A tryptophan in one of the target's loops is the most distinctive feature of this site, a broad aromatic surface beside a methionine and a scatter of lysines and arginines. The target is a flavodoxin-like domain-containing protein from Methanomassiliicoccus, and the binder is a 77-residue minibinder built from helices. Every structure and outcome described here was computed, not measured, so whether any of these designs really binds is unknown.

Target sequence: MKGMVAYDSVNGNTRQVAEAIAEVLKDGGLDVEIFSVKDRAPAEVTGDVLFIGSPTRGGKMTKPTKVFVEGLNAEVWRGKEVIAFDTLGPLSKDAERRRKQLESIDVGKNAATTIRNAGEERGINFHPQLLHFAVVGMWGPLADDALDKAREVAREIMVGLRKP

Starting binder sequence: QEDILDEIEEVDDAEMLEFMAEYLLEELTSGTTDPRERRKALRLFRAYVEAYLKHAGKNDPAAQEYRRKLREFERKQ

Folding the sequences together gives this model.
Amino acid sequence: MKGMVAYDSVNGNTRQVAEAIAEVLKDGGLDVEIFSVKDRAPAEVTGDVLFIGSPTRGGKMTKPTKVFVEGLNAEVWRGKEVIAFDTLGPLSKDAERRRKQLESIDVGKNAATTIRNAGEERGINFHPQLLHFAVVGMWGPLADDALDKAREVAREIMVGLRKP
Amino acid sequence: QEDILDEIEEVDDAEMLEFMAEYLLEELTSGTTDPRERRKALRLFRAYVEAYLKHAGKNDPAAQEYRRKLREFERKQ
Repeated sequence: MKGMVAYDSVNGNTRQVAEAIAEVLKDGGLDVEIFSVKDRAPAEVTGDVLFIGSPTRGGKMTKPTKVFVEGLNAEVWRGKEVIAFDTLGPLSKDAERRRKQLESIDVGKNAATTIRNAGEERGINFHPQLLHFAVVGMWGPLADDALDKAREVAREIMVGLRKP
Repeated sequence: QEDILDEIEEVDDAEMLEFMAEYLLEELTSGTTDPRERRKALRLFRAYVEAYLKHAGKNDPAAQEYRRKLREFERKQ
């Protein structure tokens, strides 16, 4: 079984999440490739499971991520497990602004939602769970529990791949 | 980097721009005293404020306050 982990990253935070996911898949016995969306032609990407991750910028995925998703071979990925994840920028310490930020994320102003929507327009069905990982400052770091959460959810998804 | 500034300029959601401007305002007001981090934050604050002005218009009360704070922070540089 071949696992693919595609990411875009500006400050390294999203790359760290992608690496943690890839480690879990490797430990589970998958043949894993991890790569930046800038470094791989999307039409040539093949496998049995694909994780696609982007930092959230202006409530959306990055442009390199958009180019990658829109270029995926829909015949290859139709009927395969495709999972979207993102990193979310820092939340305000002010409770009211924080609440508004969380509401905006809940209504889809995040990279993972925009990845899924773009892929679904190409006929690729996404895993129903969108994965979100918090960043606590302007340039990082990830929230203290972000990598452990990434590993936990990757294990859960991998178990689902092996079920008849 | 120049890519982040171009990315900010292309954001088409005033609410997302306001969120980042408010975060950077908070950082510049009561955040780190590290001169390098402060210069980075100020550069980004300027970019988000200018983008927000284009979407919200110059009569928006938050836009006016951001411009005032931006000038204040730049004088202290």

The tryptophan is target Trp139. In the starting model, binder Lys40 and Leu44 on helix 3 lay against it, while Met20, Tyr23, Leu24 and Leu44 covered target Met138. Acidic binder residues faced the target's basic ones: Glu7 paired with Arg57, Glu10 with Lys63, Asp12 with Lys60, Asp13 and Glu15 with Lys109, and Glu22 with Arg97. Each variant below is compared with the parent, meaning the best design so far.

The first variant was F19T + L44F. Binder Phe19, on helix 2, packed on target Gln101, and Leu44 touched Met138 and Trp139. Scored by computer, the pair came out as a predicted loss, and the parent stayed. Thr19 still reached Gln101 and Phe44 kept Trp139 but not Met138, while the salt bridges from Glu7 to Arg57 and Asp12 to Lys60 disappeared. Threonine probably covers less of the target than the large phenylalanine did.

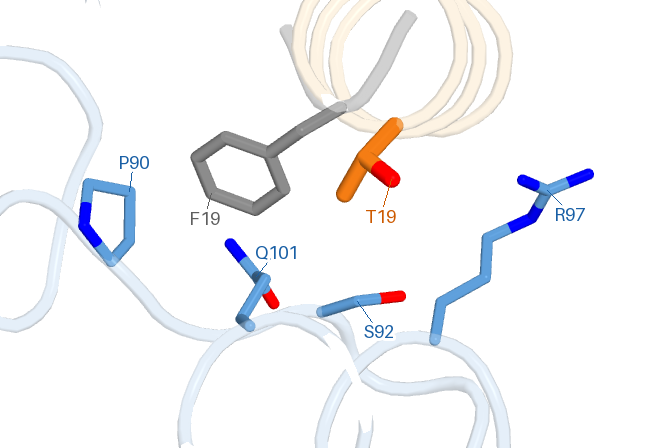
Close-up of F19T, with the old side chain in gray, the new one in orange and target residues including Gln101 and Arg97 in blue. Dashes in these pictures mark polar contacts in a single prediction; only those that persist from model to model count as bonds in the text.

Next came M16Q + L44F. Binder Met16, near the start of helix 2, packed on target Gly58, Gly59 and Lys109; Leu44 was again the residue on Met138 and Trp139. Predicted engagement of the target intensified, and this variant became the parent. Gln16 kept both glycines and gained a hydrogen bond to Ser104, and Phe44 stayed on Trp139. Glutamine's polar side chain can form a bond that methionine's cannot, which may have helped, though the two substitutions were not separated.

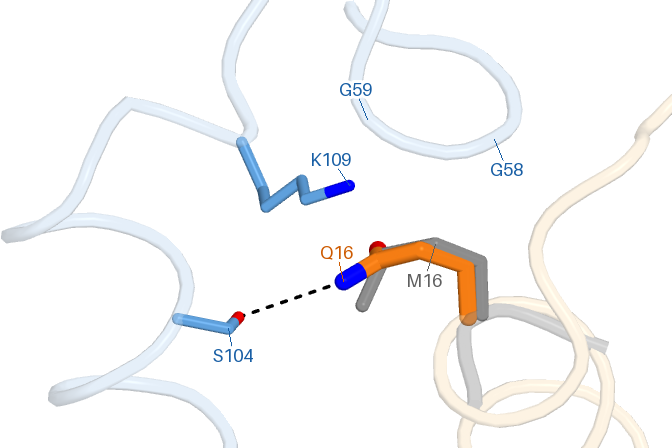
Close-up of M16Q beside target Gly58, Gly59, Ser104 and Lys109.

The following variant, D6E + Q16M + M20G + G57P, put methionine back at binder position 16, where Gln16 held the glycines and Ser104. It also removed the side chain of Met20, which sat on Met138. Asp6 and Gly57 had no steady target contact. The variant was predicted to lose affinity for the target, and the parent was kept. Met16 returned to Lys109 but gave up Ser104, Gly20 made only slight contact with Met138, and Tyr48 on helix 3 lost Met138 too. The missing polar link to Ser104 is one plausible reason.

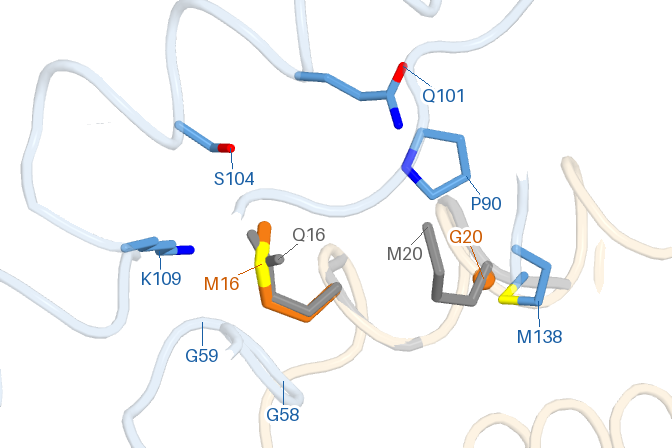
Close-up of Q16M and M20G, with target Gly58, Gly59, Ser104, Lys109 and Met138 among the residues drawn.

V11I + E22A + K40R + A41H changed four binder positions. Val11, in the loop before helix 2, packed on Gly58; Glu22 formed a salt bridge with Arg97; Lys40 lay on Trp139, and its neighbor Ala41 only grazed it. Judged against the parent, the effect on predicted binding was an improvement, so all four were carried forward. Ile11 and Arg40 kept their contacts, Ala22 still touched Arg97 without the salt bridge, and His41 now packed on Trp139. Histidine's aromatic ring offers the tryptophan more surface than alanine does, a likely contributor among four.

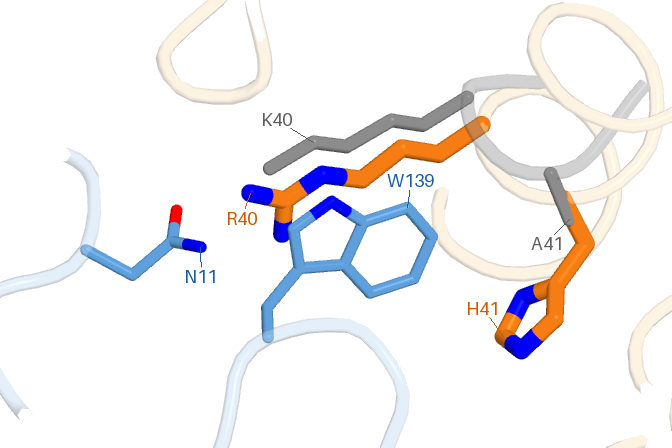
Close-up of K40R and A41H near target Trp139 and Asn11.

D3E + E10D adjusted two acids on binder helix 1. Asp3 had no steady contact, and Glu10 held Lys63 through a salt bridge. The predicted binding of this variant was about on par with the parent's, which stayed in place. Glu3 picked up a salt bridge with Lys38, and Asp10 kept its bridge to Lys63, presumably because the negative charge was preserved.

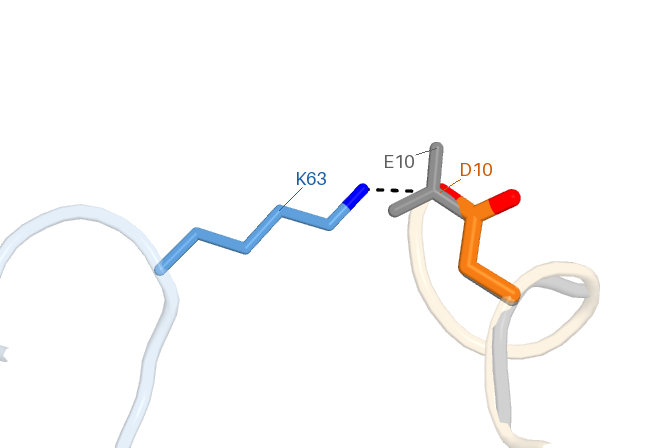
Close-up of E10D facing target Lys63.

M20W + E26L + R40I + H41V altered helices 2 and 3 of the binder. Met20 covered Pro90 and Met138, Glu26 hydrogen-bonded to Ser92 and to the backbone of Lys93, and Arg40 and His41 both lay on Trp139. The verdict was a large predicted loss, and the parent was unchanged. The model could not place any of the four new side chains reliably, so the contacts offer no dependable explanation.

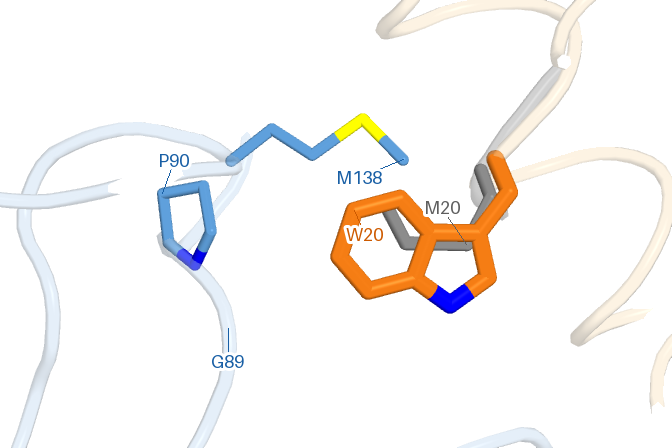
Close-up of M20W with target Gly89, Pro90 and Met138.

D12Q + D13Y + Q16H + E18Q touched a charged stretch of the binder. Asp12 bridged to Lys60, Asp13 to Lys109 and Glu18 to Arg97, while Gln16 held Gly58, Gly59 and Ser104. Predicted engagement waned sharply, and the parent stayed. Gln12 and Gln18 made no steady contact, and His16 kept only Gly58. Tyr13 did bond to Ser104 and pack on Lys109. Losing several negative charges opposite basic residues is the likeliest cause, though no single substitution can be blamed.

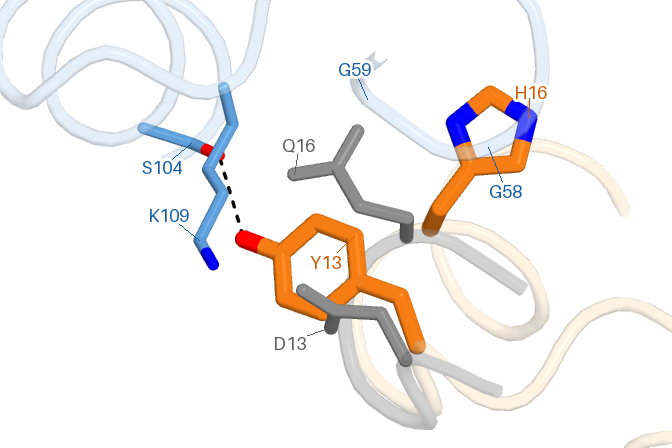
Close-up of Q16H and D13Y around target Gly58, Gly59, Ser104 and Lys109.

E2R + I11V was a lighter change. Binder Glu2 had no steady contact, and Ile11 packed on Gly58. The variant was expected to keep roughly the parent's affinity, and the parent was retained. Arg2 found no partner and Val11 still packed on Gly58, as might be expected from one nonpolar side chain replacing another.

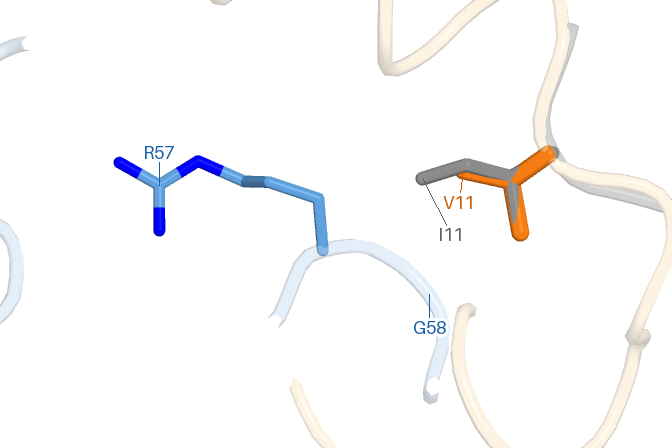
Close-up of I11V next to target Arg57 and Gly58.

D3E + I4L + T29E + T33L brought back the Glu3 substitution with three others. Binder Ile4, on helix 1, packed on Val10; Asp3, Thr29 and Thr33 had no steady contact. The effect on predicted binding, set against the parent, was an improvement, and this variant became the new parent. Glu3 paired with Lys38, Leu4 stayed on Val10, and Glu7 now packed on Arg57 as well as bridging to it. Glu29 and Leu33 touched nothing steadily. The opposite charges of Glu3 and Lys38 may help, but the contacts do not fully account for the gain.

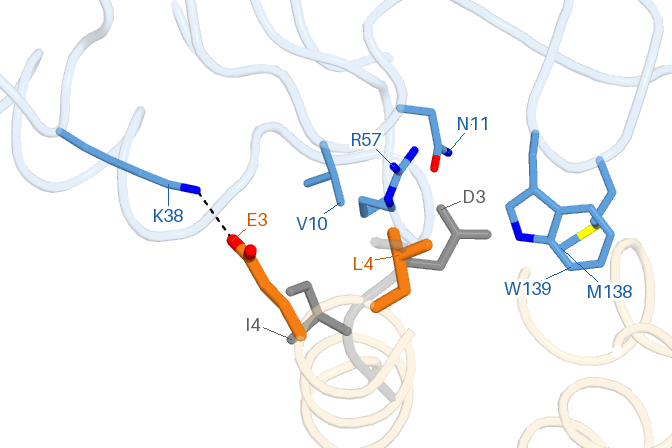
Close-up of I4L and D3E, with target Val10, Lys38 and Arg57 among the residues drawn.

E7D + D13K + A22L + Y66L followed. Binder Glu7 packed on and bridged to Arg57, Asp13 bridged to Lys109, Ala22 packed on Arg97, and Tyr66 on helix 4 grazed Arg97. Predicted binding was far weaker than the parent's, so nothing was carried forward. Asp7, Lys13 and Leu66 had no steady contact, Leu22 remained on Arg97, and Glu3 lost Lys38. Placing a positive lysine near Lys109 probably hurt, alongside the other changes.

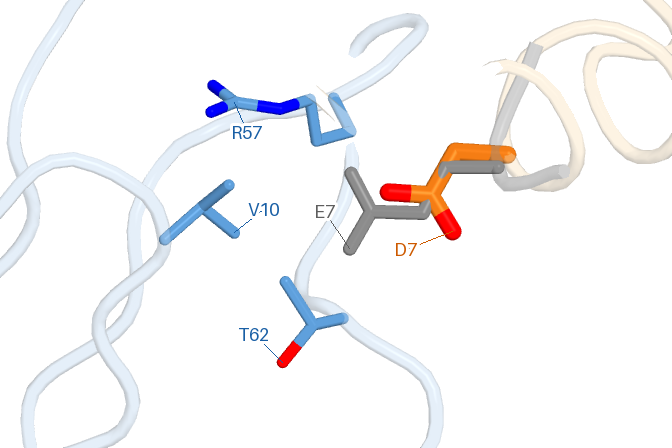
Close-up of E7D near target Val10, Arg57 and Thr62.

In D12T + Q16S + R40H + Y66A, the binder residues replaced were Asp12, bridged to Lys60; Gln16, on the two glycines and Ser104; Arg40, on Trp139; and Tyr66, close to Arg97. The computed verdict was a large loss, and the parent held. Thr12 and Ala66 made no steady contact. Ser16 kept Gly58 and bonded to the backbone of Gly59 but lost Ser104, while His40 stayed on Trp139. Uncharged threonine cannot replace aspartate's salt bridge to Lys60, a likely part of the loss.

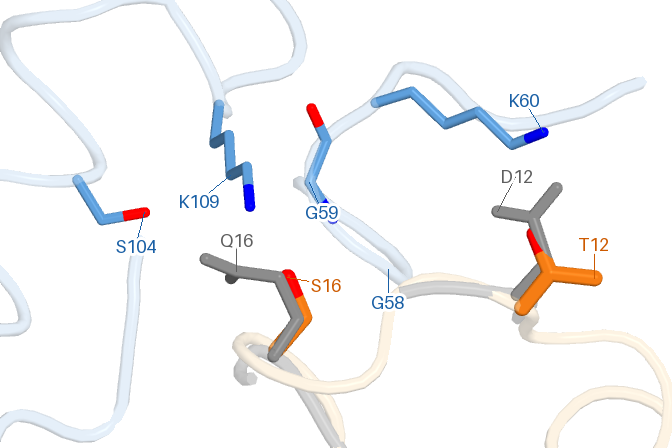
Close-up of Q16S and D12T with target Gly58, Gly59, Lys60, Ser104 and Lys109.

E10T + Q16M + E18A + F19M removed two acids from the binder. Glu10 bridged to Lys63, Gln16 held the glycines and Ser104, Glu18 grazed Arg97, and Phe19 packed on Lys100 and Gln101. Predicted engagement waned, and the parent remained. Thr10 and Ala18 had no steady contact, Met16 traded Ser104 for Lys109, and Met19 kept only Lys100. The lost charge opposite Lys63 may be one reason among several.

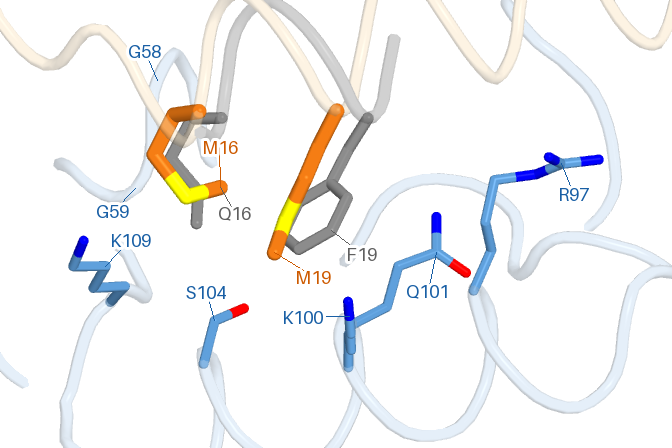
Close-up of Q16M and F19M, with target Gly58, Gly59, Lys100, Gln101 and Ser104 among the residues drawn.

L4E + M20P + H55K + F73H mixed contact and distant positions on the binder. Leu4 packed on Val10 and Met20 on Pro90 and Met138; His55 and Phe73 had no steady contact. The variant was predicted to keep about the parent's affinity, so the parent stayed. Glu4 still packed on Val10, bonded to Asn11 and bridged to Arg57, whereas Pro20 barely met Met138. The new charge pairing may have offset the contact lost at position 20.

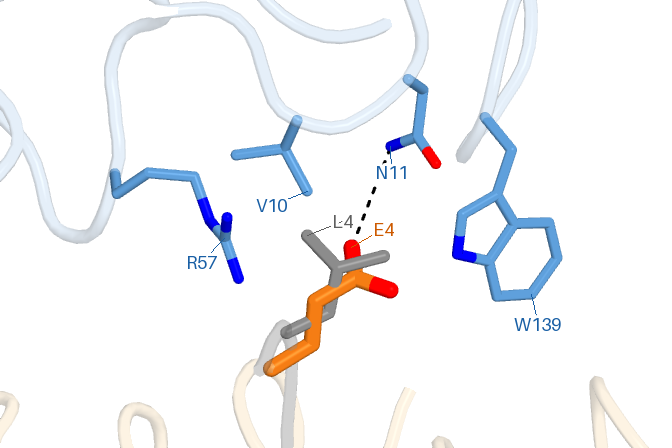
Close-up of L4E near target Val10, Asn11, Arg57 and Trp139.

M20F + A22D changed two helix 2 residues of the binder, Met20 on Pro90 and Met138 and Ala22 on Arg97. The predicted effect on binding was about neutral, and the parent was kept. Phe20 held both contacts and added Gly89, while Asp22 packed on Arg97 without forming a salt bridge. Phenylalanine, also large and nonpolar, seems able to stand in for methionine.

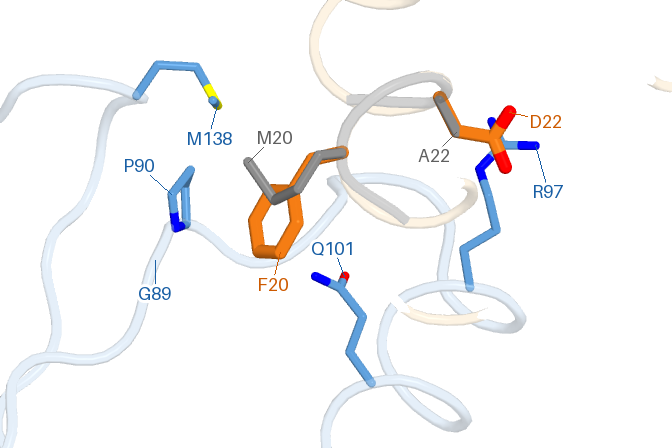
Close-up of M20F and A22D, with target Gly89, Pro90, Met138 and Arg97 among the residues drawn.

L4F + E7Q + F19N + E26S altered four binder contacts: Leu4 on Val10, Glu7 on Arg57, Phe19 on Lys100 and Gln101, and Glu26, which bonded to Ser92 and the backbone of Lys93 and bridged to Arg97. Predicted binding was weaker than the parent's, and the parent stood. Phe4 moved to Arg57, Asn19 kept only Gln101, and Gln7 and Ser26 made no steady contact. Losing two negative charges beside arginines is a plausible cause.

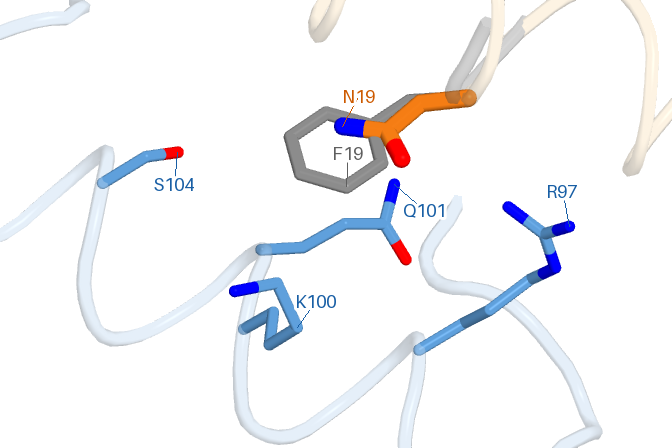
Close-up of F19N with target Arg97, Lys100, Gln101 and Ser104.

The best design overall was therefore the D3E + I4L + T29E + T33L variant, built on the two earlier improvements and predicted to bind far better than the start.

Final binder sequence: QEELLDEIEEIDDAEQLEFMAAYLLEELESGTLDPRERRRHLRFFRAYVEAYLKHAGKNDPAAQEYRRKLREFERKQ

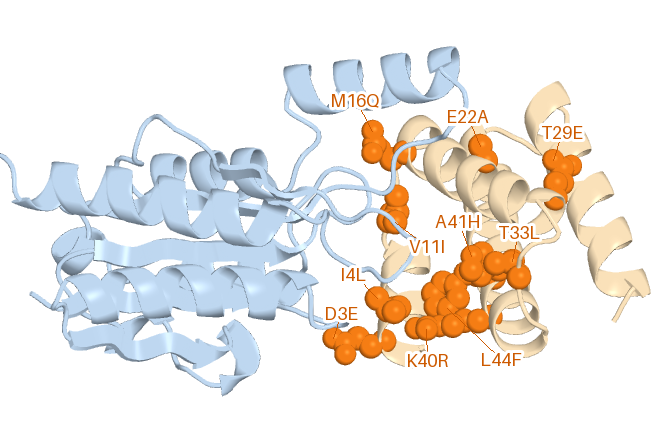
The whole final complex, with the target in pale blue, the binder in pale orange and the side chains that differ from the start as orange spheres.

The predictions favor a binder that meets this target's basic rim with acids. Glu7 suits Arg57, and both aspartate and glutamine there lost the contact. Asp12 suits Lys60, Asp13 suits Lys109, and Glu26 serves Ser92, Lys93 and Arg97; replacements at all three appeared only in losing variants. Position 10 needs an acid for Lys63, and either length seemed acceptable. Gln16 is favored beside Gly58, Gly59 and Ser104, since methionine, histidine and serine each lost the Ser104 bond. Phe19 is favored over threonine, methionine or asparagine.

Around Met138 and Trp139, nonpolar and aromatic surface is favored: methionine or phenylalanine at position 20, with Phe44 and His41 on the tryptophan. Position 11 wants a modest nonpolar side chain against Gly58, while position 4 accepted either leucine or glutamate. The things to avoid are stripping acids that face lysines or arginines, and setting a lysine near Lys109. Most of these substitutions were tried in groups, so each preference is a well-supported guess at best, not an isolated effect.